A minibinder against a DUF2622 domain-containing protein

A tryptophan on a strand of the target is the most distinctive residue of this site. A tyrosine and a lysine lie on strand beside it, and the surface continues over a loop histidine to a polar stretch of helix. The target is a DUF2622 domain-containing protein from Morganellaceae, possibly just one domain of it, and the binder has 66 residues and meets it with two helices.

Target sequence: MARCTVRVELPNADYDDYQNLHERMSHNGFHKYIKSNDGIWYSLPNAEYNYDGNLDLEGVFQSAINVAKSVRVNAKVLVTESAGRLWYNLDKI

Starting binder: NDNDSSSGSGRQRRKRRRLAALDRILRGLLAQFWRAIKAKDTKGMDKTYEQMNAVADRRAQVAALQ

Predicted complex (target, then binder):
């Protein structure tokens, strides 16, 4: 079971493409928000996602690329298994 | 009906229907999550997040079916 951060870039995409990405990512356990240790929820930067599910790194990678490619076949995807995440100035939700 | 002549097609149609049903549930849960945000309902946000992950796990299982 992995805690991952996923970054997606959709080349030559418009606003609606990224909205489709957000919805499809969320349906697969990739959420555009993250909860701090203090229990406060924050929005991640655009097209960056948090995964707290049961897949291992390889499973997360296969899921994320399948989702991103369903929106744009040439999507750029990076998956990182996180030892920790820190942030500054993200918007509280 | 035995779906023999198109058994692969029949499995894929059932798979697509299952995925669509799960996606409808997930849309509802996402709306519930945003309503909890608007209401400042931290416990509701946490619970809905857990529900979304559980349904997404089920979705992943269905998506993996042959």
């Amino acid at each position: 079971m992995a805690r991952c951060t996923v970054r997606v870039e959709l080349p030559n995409a418009d606003y609606d493409d990224y909205q489709n990405l957000h919805e499809r990512m969320s349906h697969n356990g990739f959420h555009k928000y993250i909860k701090s240790n203090d229990g406060i929820w924050y929005s991640l930067p655009n097209a960056e996602y948090n995964y707290d599910g049961n897949l291992d790194l390889e499973g997360v990678f296969q899921s994320a690329i399948n989702v991103a490619k369903s929106v744009r076949v040439n999507a750029k995807v990076l998956v990182t298994e996180s030892a920790g995440r820190l942030w500054y100035n993200l918007d509280k939700i | 009906n035995d779906n023999d002549s198109s058994s692969g097609s029949g499995r894929q149609r059932r798979k697509r229907r299952r995925l669509a049903a799960l996606d409808r549930i997930l849309r509802g849960l996402l709306a519930q999550f945003w309503r909890a945000i608007k209401a400042k309902d931290t416990k509701g946000m946490d619970k809905t997040y857990e529900q979304m992950n559980a349904v997404a796990d089920r979705r992943a299982q269905v998506a993996a079916l042959q």

Every structure here is a prediction, and every statement about binding is inferred from those structures, with nothing measured. Each variant is made from the best design so far, the template, and compared with it.

R27Q, in the binder's first helix, is a predicted loss. The arginine packs against target E23 and forms a salt bridge with it, whereas glutamine offers only a hydrogen bond. A neutral amide is probably the poorer partner for that carboxylate, and R27 stays.

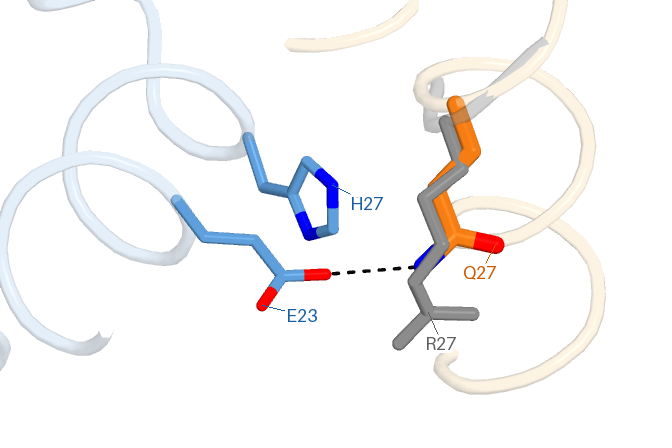
R27Q beside target E23 and H27, with the old side chain in gray, the new one in orange and target residues in blue. These views use one predicted model apiece and draw its polar contacts as dashes; the text follows the consensus of the predictions, so the two can differ.

M45F, in the second helix, is predicted to be severely damaging. Methionine lies against the target's tryptophan, W41, but with phenylalanine the binder cannot be placed reliably. A rigid ring may not fit where a flexible chain does.

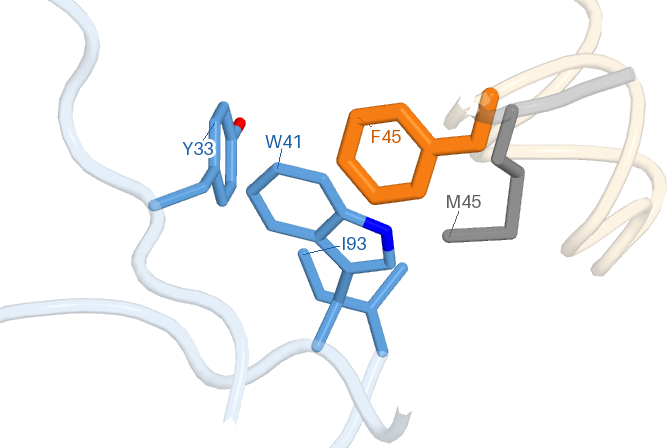
M45F with target Y33, W41 and I93.

R59F also brings a large predicted loss. Toward the end of the second helix, the arginine rests on target H27 and hydrogen bonds to target N28. Phenylalanine has neither its charge nor its donors, and the model finds no convincing complex.

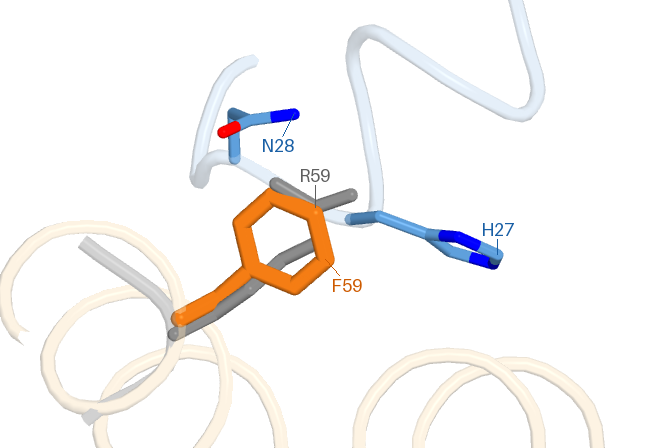
R59F laid onto the template's pose, with target H27 and N28.

W34Y is expected to enhance affinity. The first-helix tryptophan only grazes target Y33, while tyrosine packs against it and hydrogen bonds to target H22. The smaller ring with a polar tip appears to suit this spot, and the variant becomes the template.

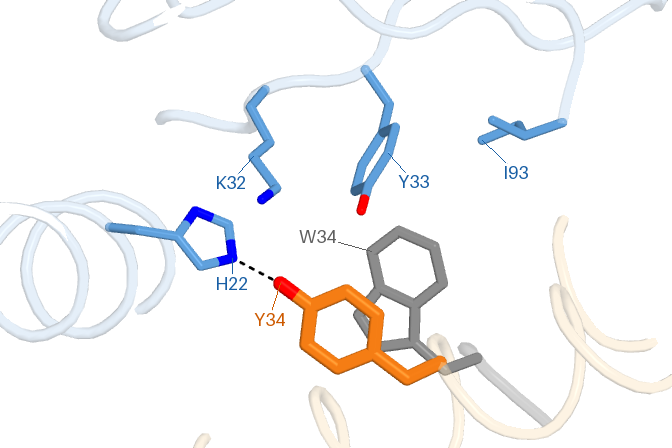
W34Y among target H22, K32, Y33 and I93.

R59Q is expected to reduce affinity sharply. Glutamine could in principle replace the hydrogen bond to target N28, yet no reliable binding mode emerges. Polarity alone seems insufficient, so arginine's length or charge may matter.

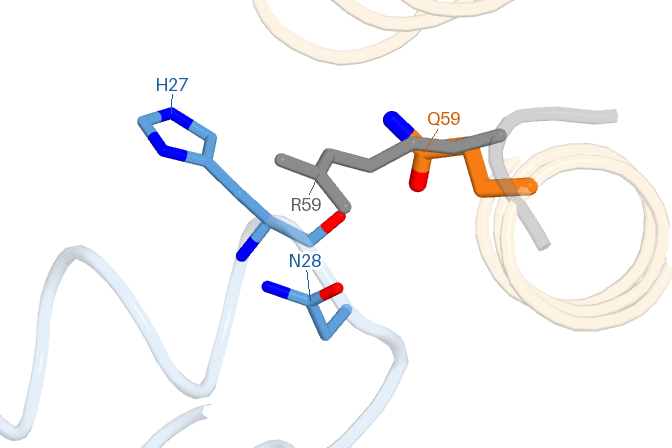
R59Q near target H27 and N28.

F33M is a predicted gain and is carried forward. Binder F33 packs on target Y33, but the methionine has no consistent partner, and binder Y34 loses its own hold on that tyrosine. The contacts do not explain the improvement.

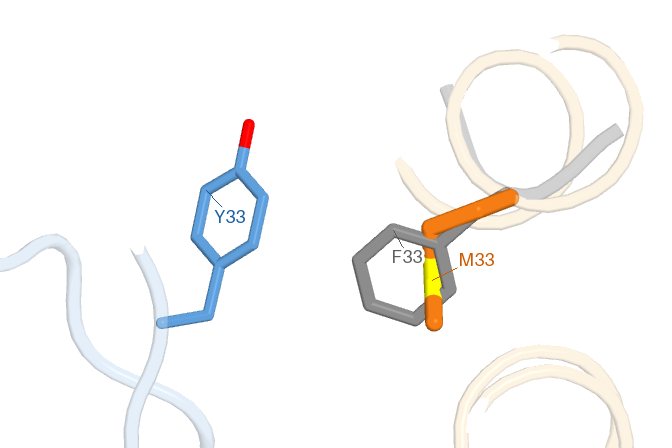
F33M opposite target Y33.

L30N, M33W and K40R together are predicted to be advantageous. At binder position 30, a leucine lying against target E23 gives way to an asparagine that hydrogen bonds to target S26. The new tryptophan packs on target Y33 and W41, while loop position 40 has no lasting contact as either lysine or arginine. An amide facing a hydroxyl and an indole facing two aromatic rings both make chemical sense, but the credit cannot be divided. All three mutations enter the template.

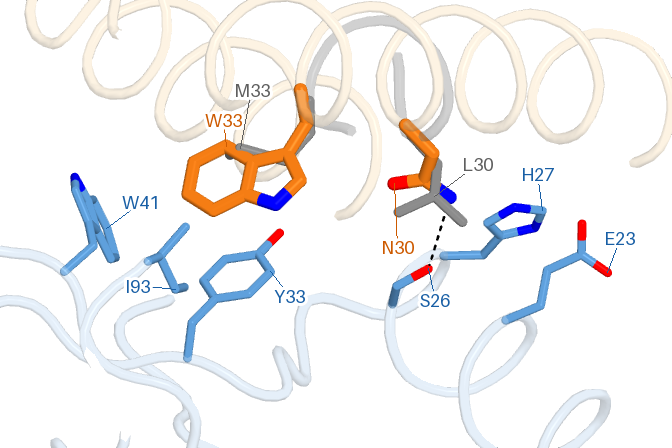
M33W and L30N with target E23, S26, H27, Y33, W41 and I93.

D46S is predicted to be tolerated, with no real change. The second-helix aspartate forms a salt bridge with target K35 and a hydrogen bond with target W41, and serine keeps just a hydrogen bond to the lysine. A small polar group may be enough here, although the template retains D46.

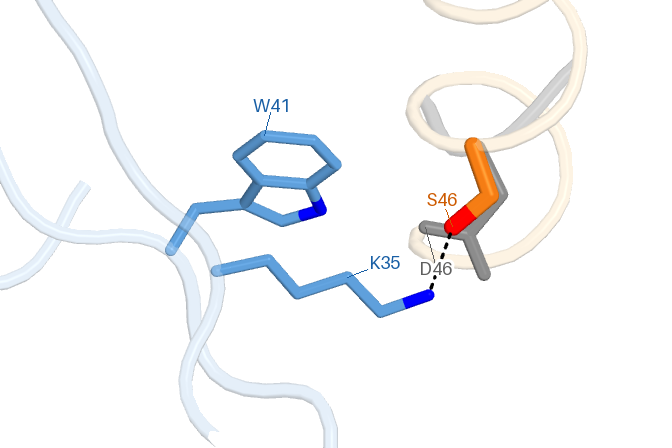
D46S next to target K35 and W41.

Combining W33H, T42K and Y49I gives a large predicted loss and leaves the binder's placement uncertain. In the template, W33 covers target Y33 and W41, and T42 just brushes target G39. Binder Y49 packs on target H31, Y33 and W41 and hydrogen bonds to target N50 and D52. Shrinking both large aromatics is a plausible cause, though the new lysine could contribute too.

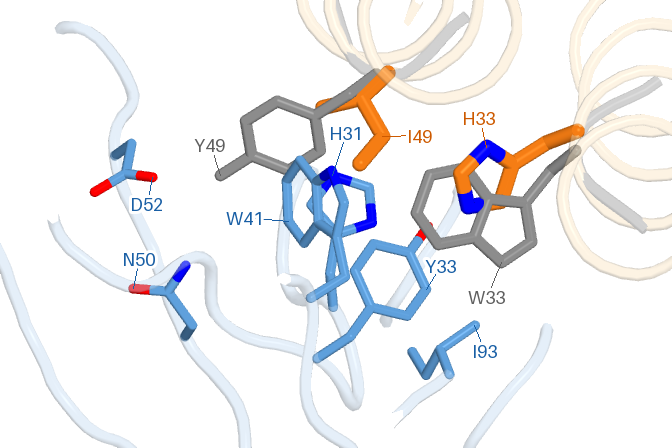
Y49I and W33H laid onto the template's pose, with target H31, Y33, W41, N50, D52 and I93.

W33V, D46I and M52L are jointly predicted to be very damaging, again without a credible complex. Valine has little of the surface that tryptophan sets against target Y33 and W41, isoleucine cannot make polar bonds to target K35 or W41, and leucine reshapes the side chain resting on target H31. Any of the three could be responsible.

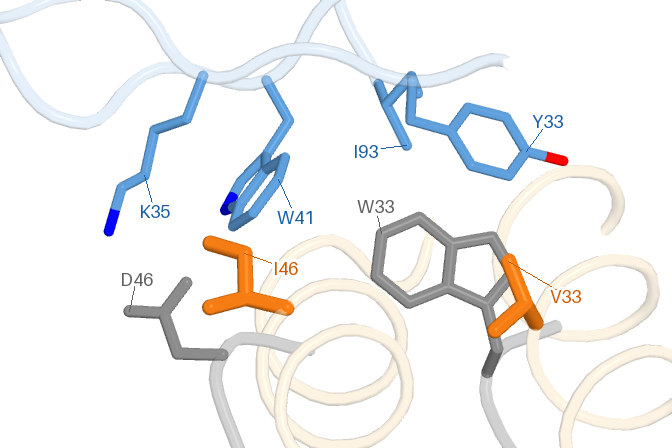
W33V and D46I with target Y33, K35, W41 and I93.

R59I is expected to reduce affinity greatly. Arginine lies against target H27 in this template, but isoleucine finds no stable partner and the binder shifts. Binder W33, Y34 and I37 pick up target H31, S26 and Y33 respectively, while D23 stops packing on target H27, I37 leaves target I93 and N53 loses its hydrogen bond to target H31. A short hydrophobic side chain apparently cannot hold this end in place.

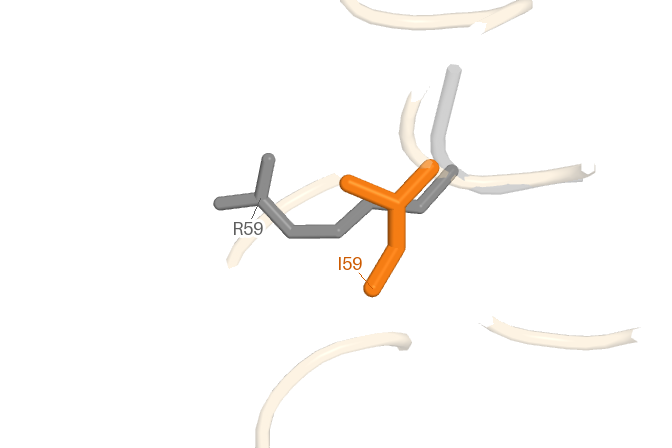
R59I, with the old binder laid onto the new pose and no target residue near enough to draw.

M45I is predicted to be neutral, and the template is unchanged. Methionine packs on target W41 and I93, and isoleucine keeps only the former. Binder W33 takes up the contact with I93 and R40 hydrogen bonds to its backbone, while binder D46 loses its bond to W41. Set beside M45F, this suggests room for an aliphatic side chain but not a phenyl ring.

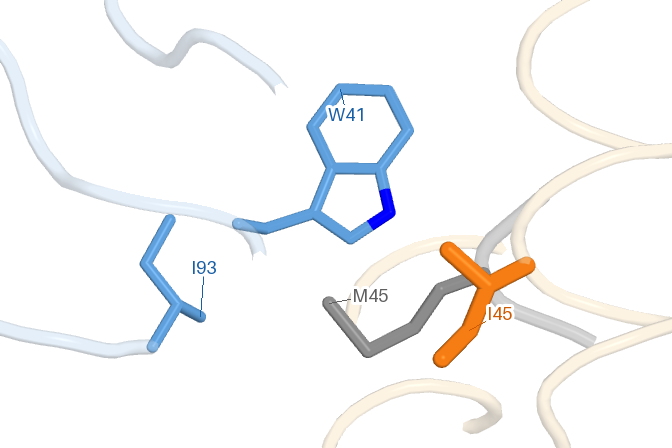
M45I against target W41 and I93.

N53Q produces a large predicted loss. The second-helix asparagine hydrogen bonds to target H31. Glutamine, one methylene longer, bonds to the backbone of target D52 instead, and binder Y49 loses its bond to target N50. This polar network seems to need the amide at just the right distance.

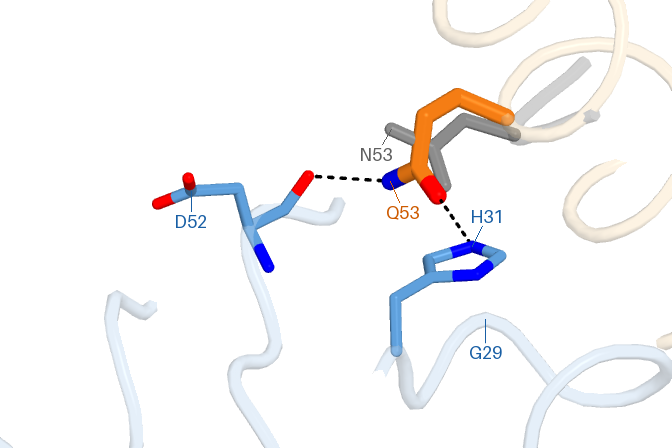
N53Q with target G29, H31 and D52.

The combination of D23S, R27N and N30V is predicted to be damaging. Serine gives up the aspartate's hydrogen bond and packing with target H27. Binder residue 27 leaves target E23 to hydrogen bond with H27, and valine packs on target S26 and H27 in place of the hydrogen bond to S26. Elsewhere, binder Y34 bonds to S26, I37 reaches target Y33, and R59 trades packing on H27 for a bond to its backbone. These additions apparently fail to compensate, though no single mutation can be blamed.

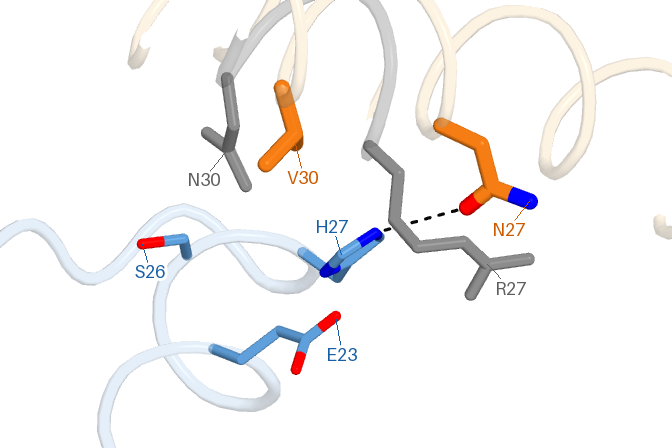
N30V and R27N facing target E23, S26 and H27.

With L26I, R27W and N30D, affinity is expected to fall steeply. Isoleucine packs on target H27 as leucine does, and tryptophan both packs on and hydrogen bonds to target E23 and H27, where arginine only lies against E23. Aspartate loses the bond to target S26 and hardly reaches the surface. Removing a positive charge and adding a negative one near the target's glutamate may outweigh the tryptophan's extra contacts.

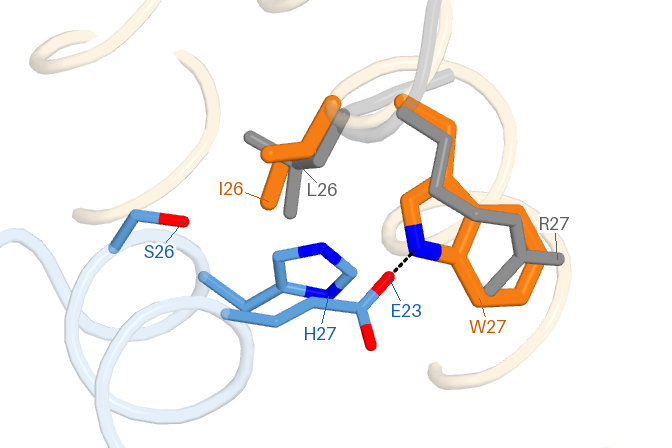
R27W and L26I with target E23, S26 and H27.

R59Y is predicted to be strongly damaging. Tyrosine does not reproduce the arginine's contact with target H27, and binder D23 stops packing there too, although I37 gains target Y33. Aromatic, polar and aliphatic replacements all fare badly, which points to a need for a long, positively charged side chain.

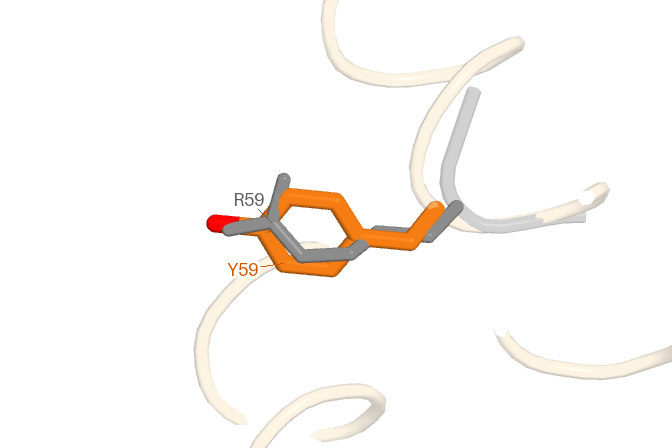
R59Y, with the old binder laid onto the new pose and no target residue within drawing range.

D23E, in the binder's first helix, is a large predicted loss. Glutamate keeps the hydrogen bond to target H27 but not the packing. Binder I37 and T42 gain target Y33 and W41, while N53, A56 and R59 let go of target H31, N28 and H27 respectively. With the charge unchanged, the extra length probably disturbs how the second helix sits.

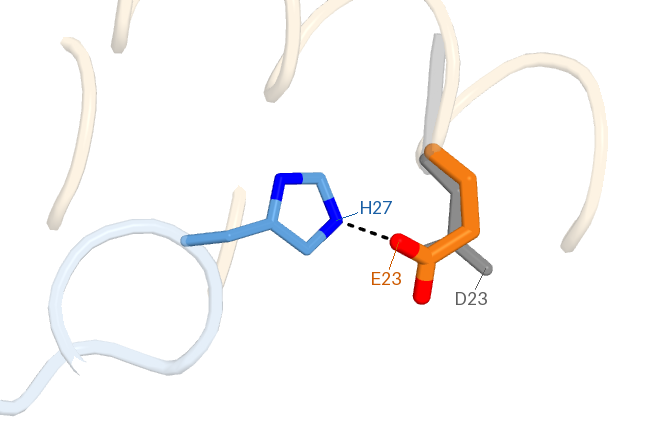
D23E beside target H27, with the old binder laid onto the new pose.

T48P is expected to enhance affinity and becomes the template. Neither residue makes a persistent contact with the target from this second-helix position. Binder W33 gains target H31, Y34 packs on target S26, and I37 moves from target I93 to Y33, while D57 loses a hydrogen bond to target N54 and R59 comes off target H27. Proline tends to bend a helix and may reseat this one, but similar gains accompany R59I, so the contacts alone do not account for the result.

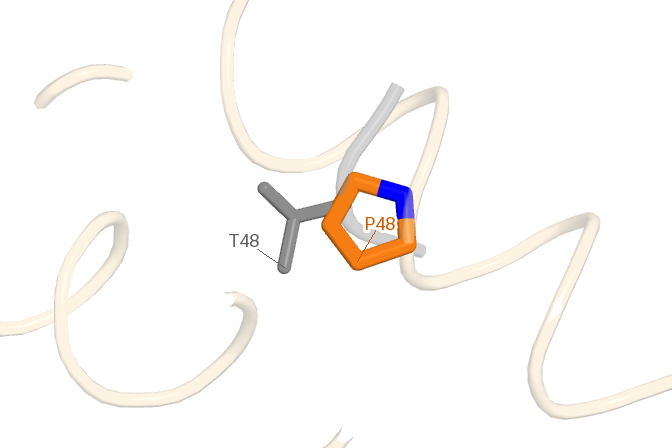
T48P, with no target residue close enough to draw.

This variant is the best design overall. It differs from the start by L30N, F33W, W34Y, K40R and T48P, which amount to a large predicted gain, and its interface is modelled with confidence.

Final binder: NDNDSSSGSGRQRRKRRRLAALDRILRGLNAQWYRAIKARDTKGMDKPYEQMNAVADRRAQVAALQ

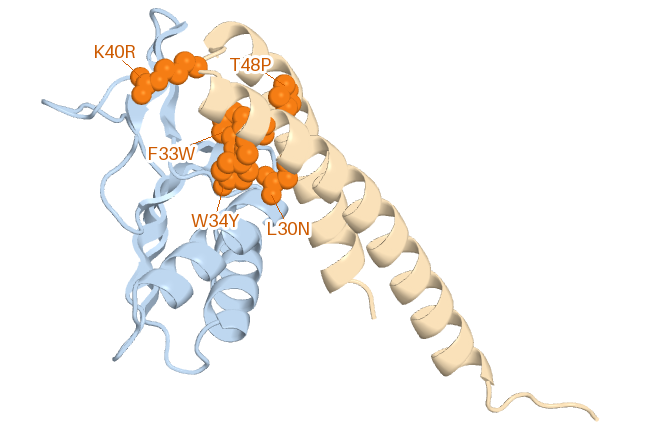
The final complex, with the target in pale blue, the binder in pale orange and side chains that differ from the start as orange spheres.

The predictions favor broad hydrophobic cover over target H31, Y33, W41 and I93, supplied by binder W33, I37, T42, M45, Y49 and M52. Position 45 accepts methionine or isoleucine but not phenylalanine. The large aromatics at 33 and 49 look worth keeping, although methionine outperforms phenylalanine at 33 and the damaging replacements come only in combinations. Tyrosine is preferred to tryptophan at 34.

Around that core, the predictions favor polar side chains of the right length: binder D23 at target H27 with L26 packed alongside, N30 at target S26, N53 at target H31, and the Y49 hydroxyl at target N50 and D52. Aspartate or serine serves opposite target K35, and binder A56, D57 and A60 complete the edge against target N28, Y51, N54 and L55. Proline is favored at 48, and arginine at 27 and especially 59, even though none of these has a steady contact in the final model. The changes to avoid are lengthening D23 or N53, replacing R59, and stripping positive charge from the region facing target E23.